# Fitting a nanobody to a cupin surface

The site on this cupin domain-containing protein from Lactobacillaceae poses a mixed chemical problem. Aromatic rings and aliphatic side chains lie among charged and polar groups, so a binder has to cover greasy surface without stranding groups that need water or a hydrogen-bond partner.

Target sequence: MNITEPKSQFGLGQKITNNPYYNGTIWTHEIPNFEYPMIASSITFSPGVRNNWHSQPSARILMVTDGEGWYQEQGKAAKHLTVGDIVKVPAGVKYWHGATKDSYFTHLILEDWSNSKPIWSDPVSDAEYNLLS

Starting nanobody: EVQLVESGGGLVQPGGSLRLSCAASGYTFSNMALGWYRQAPGKGREFVAAILFNGFARYADSVKGRFTISRDNSKNTVYLQMNSLRAEDTAVYYCAAEYIVLGIPLYWGQGTQVTVSS

Predicted starting complex, target first:
Amino acid sequence: MNITEPKSQFGLGQKITNNPYYNGTIWTHEIPNFEYPMIASSITFSPGVRNNWHSQPSARILMVTDGEGWYQEQGKAAKHLTVGDIVKVPAGVKYWHGATKDSYFTHLILEDWSNSKPIWSDPVSDAEYNLLS
Amino acid sequence: EVQLVESGGGLVQPGGSLRLSCAASGYTFSNMALGWYRQAPGKGREFVAAILFNGFARYADSVKGRFTISRDNSKNTVYLQMNSLRAEDTAVYYCAAEYIVLGIPLYWGQGTQVTVSS
């Protein structure tokens, strides 16, 4: 279901507008009381906003909590994401994700902070993105 | 406004040691990691080390065992103890602050030069 305003049951958190690897506004909120090195966060994307292609050395888990989004691994078709979807991102796999053009998109992320430093690559162009919508 | 000010850079012989400091001022969130990146001539900025508010640290493989990151929360200051320095460690060292989940530095200091040469 599309949502027309940013929303997170865990808290919207800090508005971020200066991230070079995201093409628009996101919010991020660290969910407290996790034992490091494990971290959990809620991330909210504005409509049409997505990150660049990237990978991490360890796996991460994305759990959709609100809105609608896209997830795509390199060499595979993009997957449309809705509330309740769980994505298991394999270690070392290049991917991107973000909101659909008509909805905000919120997901939880769980990862091992000690081995999760992303390796960033090219943006997802408007031309590529608009083929999905 | 988060401001980061580095100090402690200089010229040192191979095998020597230096201690870098980064004083953070302004509002500092517990959900941010503080750390160090470096940039050698003709190269991009490279992750060196980062530390969480509770002292948990991560390191680039190239510096593990030689560099130690630490912090003094009462002074809002982060330190990088660099031992067994090599010519390859020559770079401008930047203090950085990043949100923990993003792993992307969003605030930077001005940098301090470290030169390792005979």

All structures and outcomes here are computed predictions, and experiments might show otherwise. Residues are numbered sequentially along each chain, not by an antibody scheme. Each mutant is compared with the parent, meaning the best design so far.

## 1. I104->D/L106->P

Q: Does I104->D/L106->P make the nanobody bind better?

A: No, predicted binding stays about the same. In the parent's CDR3, I104 rests against target P20, Y21 and W120, and L106 against target I16, N18 and N19. Aspartate keeps only Y21, and proline just grazes N18. The contacts do not explain why these losses cost so little. The parent stays.

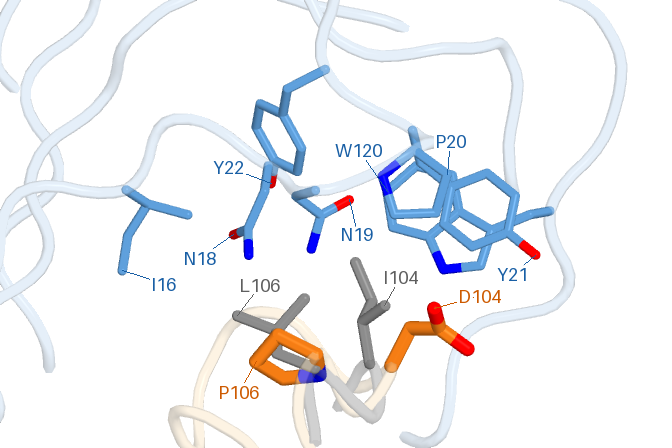
I104->D/L106->P near target I16, N18, Y21 and W120, with old side chains gray, new ones orange and target residues blue. Each close-up shows one of several predicted models, with close polar atoms joined by dashes; the discussion ignores those that don't recur across predictions.

## 2. L106->T

Q: Is L106->T bad news for binding?

A: No, it is good news: predicted binding improves. The smaller, polar threonine gives up target I16, N18 and N19 and finds no lasting partner. Over in CDR2, F56 gains target E35 and I39 and R58 hydrogen-bonds to target S116, while L52 and N54 leave target Y36. The benefit may therefore be indirect. This mutant becomes the parent.

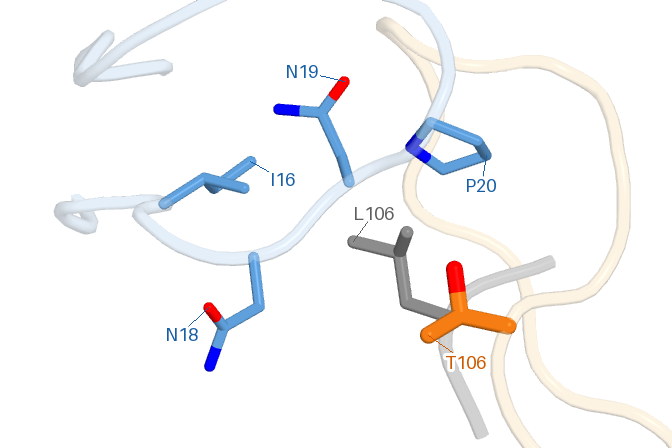
L106->T beside target I16, N18, N19 and P20.

## 3. S30->T/Y99->F

Q: Would S30->T/Y99->F make the binder better?

A: Probably not; it looks unchanged in the model. Either residue at CDR1 position 30 only brushes target E30. In CDR3, phenylalanine covers target Q14 and I16 as tyrosine does, suggesting that the hydroxyl adds little here. Neither edit is kept.

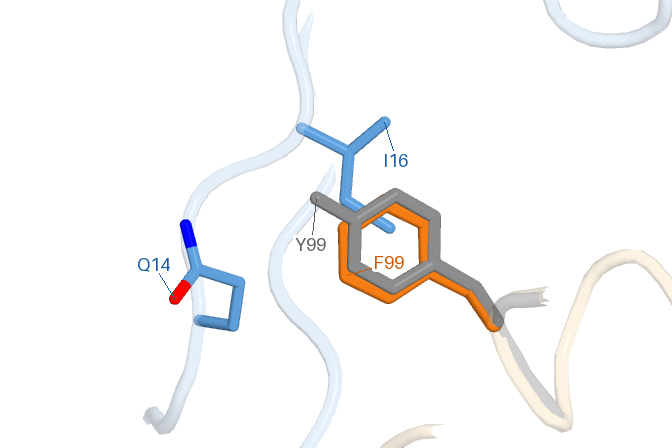
Y99->F beside target Q14 and I16.

## 4. N31->S/F56->W

Q: Does N31->S/F56->W improve binding?

A: No, computed binding is about level. In CDR1, serine loses asparagine's hydrogen bond to the backbone of target E30. In CDR2, tryptophan reaches target F34 but leaves P37 and W113. The edits could each be neutral or could offset one another, and neither is carried forward.

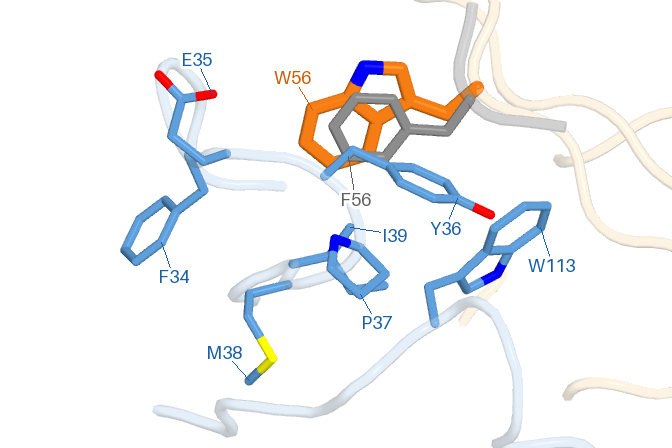
F56->W among target F34, E35, Y36, P37, I39 and W113.

## 5. F56->Y

Q: Is F56->Y bad news for the binder?

A: No, the prediction is neither good nor bad. Tyrosine keeps target Y36 and W113 and trades E35, P37 and I39 for S114. This patch seems to accept different aromatic rings. The parent keeps F56.

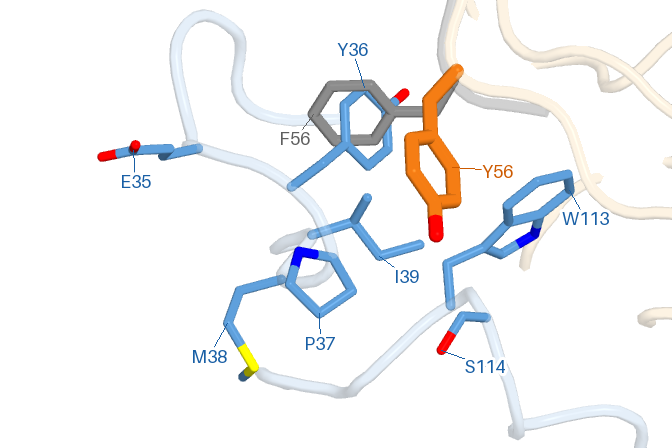
F56->Y near target Y36, W113 and S114.

## 6. L102->V

Q: Would L102->V make a better binder?

A: Probably not; predicted binding looks unchanged. The shorter CDR3 side chain meets target Y21 instead of N19 and Y22, and the backbone hydrogen bond to target W120 survives. Binder V101 adds a backbone hydrogen bond to target Y22, with no evident net benefit. L102 stays.

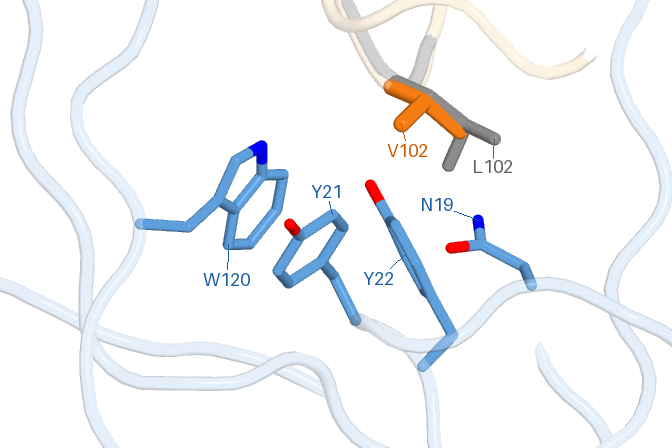
L102->V among target N19, Y21, Y22 and W120.

## 7. F56->G/V101->F

Q: Does F56->G/V101->F strengthen binding?

A: No, predicted binding is far worse. Glycine removes the ring that spans target E35, Y36, P37, I39 and W113. In CDR3, valine fits against target strand residues I26, T28 and I43, whereas phenylalanine retains only I43. Lost aromatic surface, excess bulk or both could be responsible. The parent is unchanged.

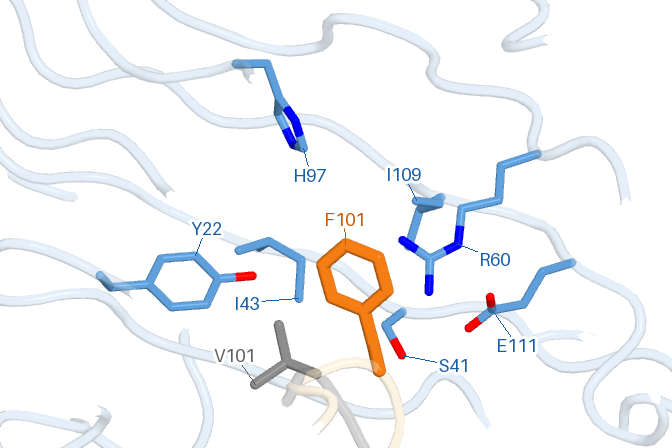
V101->F near target Y22, S41, I43 and I109.

## 8. A50->W

Q: Is A50->W bad news for binding?

A: Yes, modelled binding falls sharply. This CDR2 alanine already touches target W113, and tryptophan finds no additional partner. The nanobody shifts, its F56 losing target E35 and I39 and its R58 losing the hydrogen bond to the target W113 backbone. The large, rigid ring probably does not fit. A50 stays.

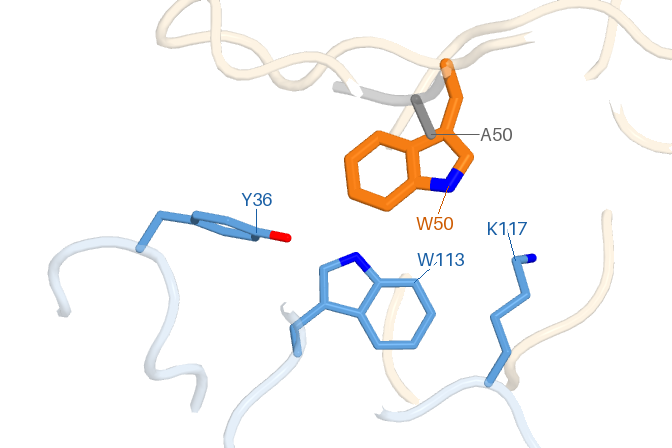
A50->W near target Y36, W113 and K117.

## 9. F56->L

Q: Would F56->L improve the binder?

A: Probably not; the prediction looks worse. Leucine holds target P37 and W113 but loses E35, Y36 and I39, and binder R58 no longer bonds to target S116. Since tyrosine and tryptophan appear tolerated, a broad, flat ring seems to matter more than greasiness alone. F56 is retained.

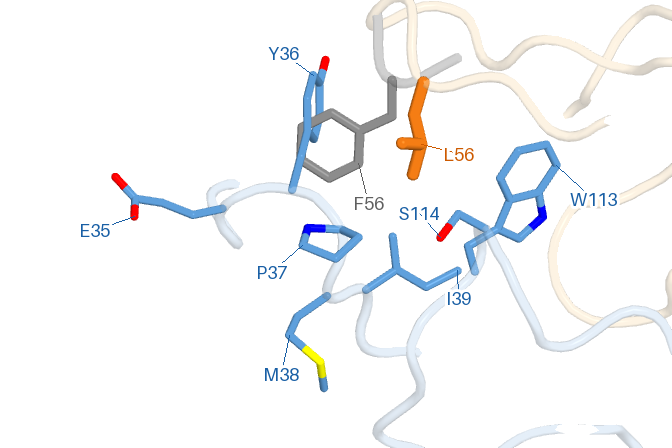
F56->L among target E35, Y36, P37, I39 and W113.

## 10. L102->Y

Q: Does L102->Y help the nanobody bind?

A: No, it is predicted to bind far worse. Tyrosine lies against target I16 and N19, giving up Y22 and the backbone hydrogen bond to W120. Binder V101 also loses target I26. Leucine and valine both preserve that bond, so the ring may push the loop out of place. The edit is dropped.

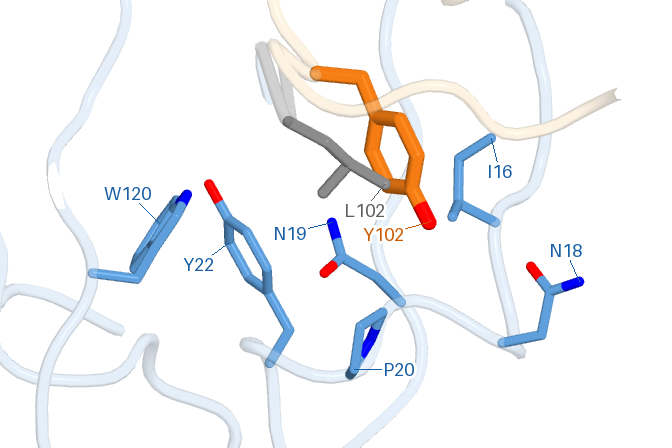
L102->Y near target I16, N19, Y22 and W120.

## 11. T28->G/R58->K

Q: Is T28->G/R58->K bad news for the binder?

A: No, it is good news, with better computed binding. Lysine keeps arginine's contact with target W113 and the hydrogen bond to its backbone. It loses the bond to target S116, but no longer holds a positive charge close to target K117, which may ease repulsion. In CDR1, glycine largely withdraws from target Q14, while N31 settles against target E30. Neither edit can be credited alone, and both enter the new parent.

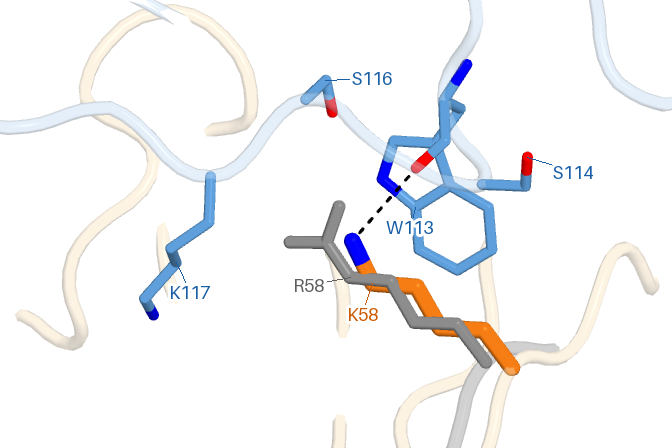
R58->K beside target W113, S114, S116 and K117.

## 12. K58->W

Q: Would K58->W make the binder better?

A: Probably not; it looks far worse in the model. Tryptophan still touches target W113 but loses the hydrogen bond to its backbone, which both lysine and arginine supply. The nanobody moves, and its N31 parts from target T28 and E30. A long, flexible donor seems to suit this spot. K58 stays.

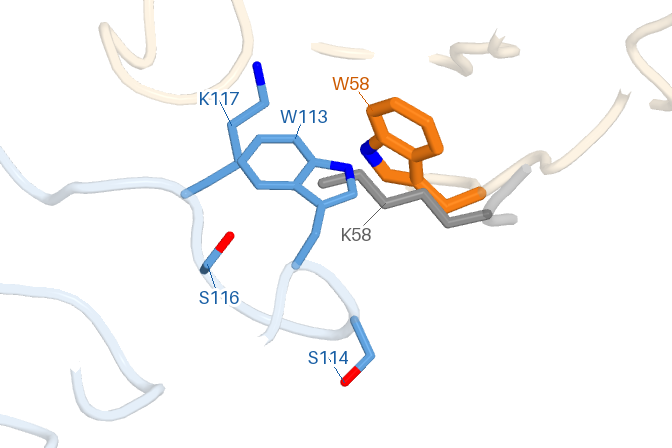
K58->W beside target W113, S114, S116 and K117.

## 13. Y99->R/G103->M

Q: Does Y99->R/G103->M improve binding?

A: No, predicted binding drops steeply. Arginine keeps tyrosine's contacts with target Q14 and I16. Methionine, also in CDR3, preserves the backbone hydrogen bond to target K117 and presses against target E111, W113 and S116 through P118. Yet the nanobody is displaced, and its N31 loses target T28 and E30. Crowding at position 103 is plausible, though the new charge at 99 could contribute. Both edits are dropped.

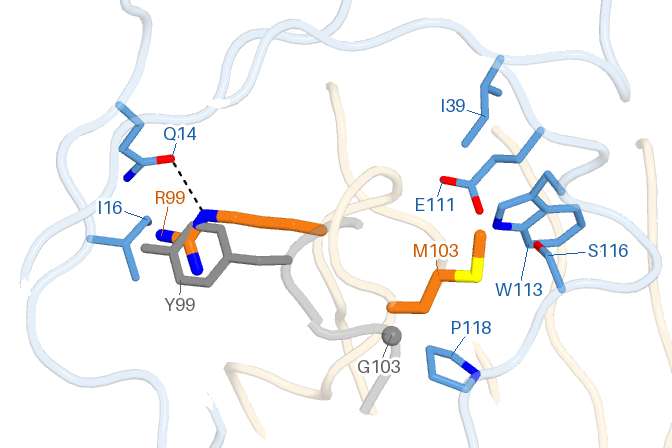
Y99->R/G103->M near target Q14, I16, E111, W113 and P118.

## 14. I100->P/G103->Y

Q: Is I100->P/G103->Y bad news for binding?

A: Yes, computed binding is much weaker. Tyrosine hydrogen-bonds to target E111 but forfeits glycine's backbone bond to target K117. Proline keeps target E30 and adds I39, while the nanobody shifts and its F56 loses target E35 and I39. Bulk at 103 is again suspect, but proline may also distort CDR3. The parent stands.

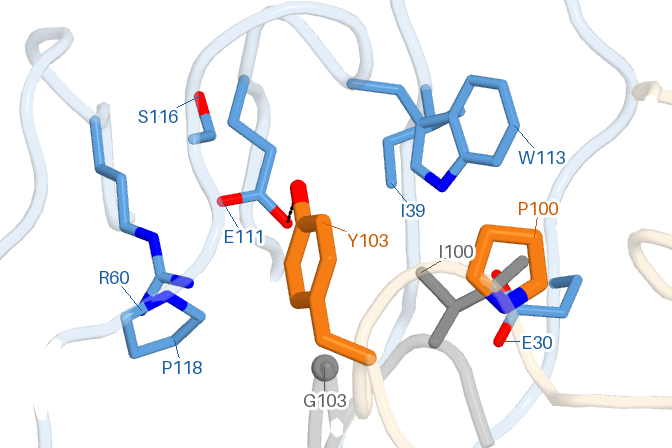
I100->P/G103->Y near target E30, I39, E111 and W113.

## 15. A50->Q

Q: Would A50->Q make a better binder?

A: Probably not; modelled binding looks unchanged. Glutamine meets target W113 as alanine does. Unlike tryptophan, its slimmer, flexible side chain can presumably adapt to the space. A50 stays.

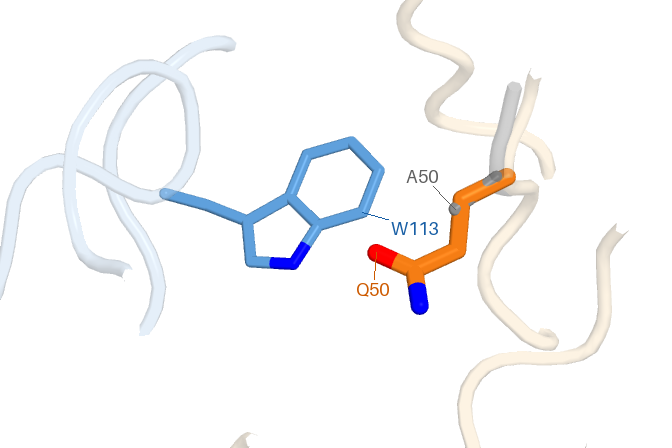
A50->Q beside target W113.

## What this target wants

The best design is mutant 11, which carries T28->G/R58->K/L106->T and is predicted to bind far better than the start, in a confidently modelled complex.

Final nanobody: EVQLVESGGGLVQPGGSLRLSCAASGYGFSNMALGWYRQAPGKGREFVAAILFNGFAKYADSVKGRFTISRDNSKNTVYLQMNSLRAEDTAVYYCAAEYIVLGIPTYWGQGTQVTVSS

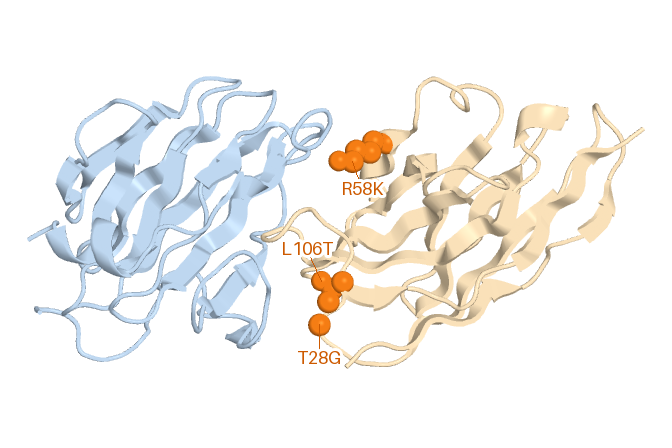
The final complex, with the target pale blue, the binder pale orange and side chains that differ from the start as orange spheres.

The predictions favor a CDR2 gathered around target W113: a small or flexible residue at 50, leucine retained at 52, an aromatic ring at 56 and a flexible hydrogen-bond donor such as lysine at 58. Binder Y37 and E98 hold target K117 through a hydrogen bond and a salt bridge, while binder N31 bonds to the backbone of target E30.

In CDR3, they favor a ring at 99 over target Q14 and I16, compact aliphatic side chains at 101 and 102, glycine at 103 and threonine over leucine at 106. The loop's backbone hydrogen bonds to target K117 and W120 look worth preserving.

They disfavor tryptophan at binder positions 50 and 58, leucine at 56 and tyrosine at 102. Paired edits also caution against bulk at 101 or 103. On this surface, extra contact from a larger side chain seems a poor trade when it unseats the rest of the nanobody.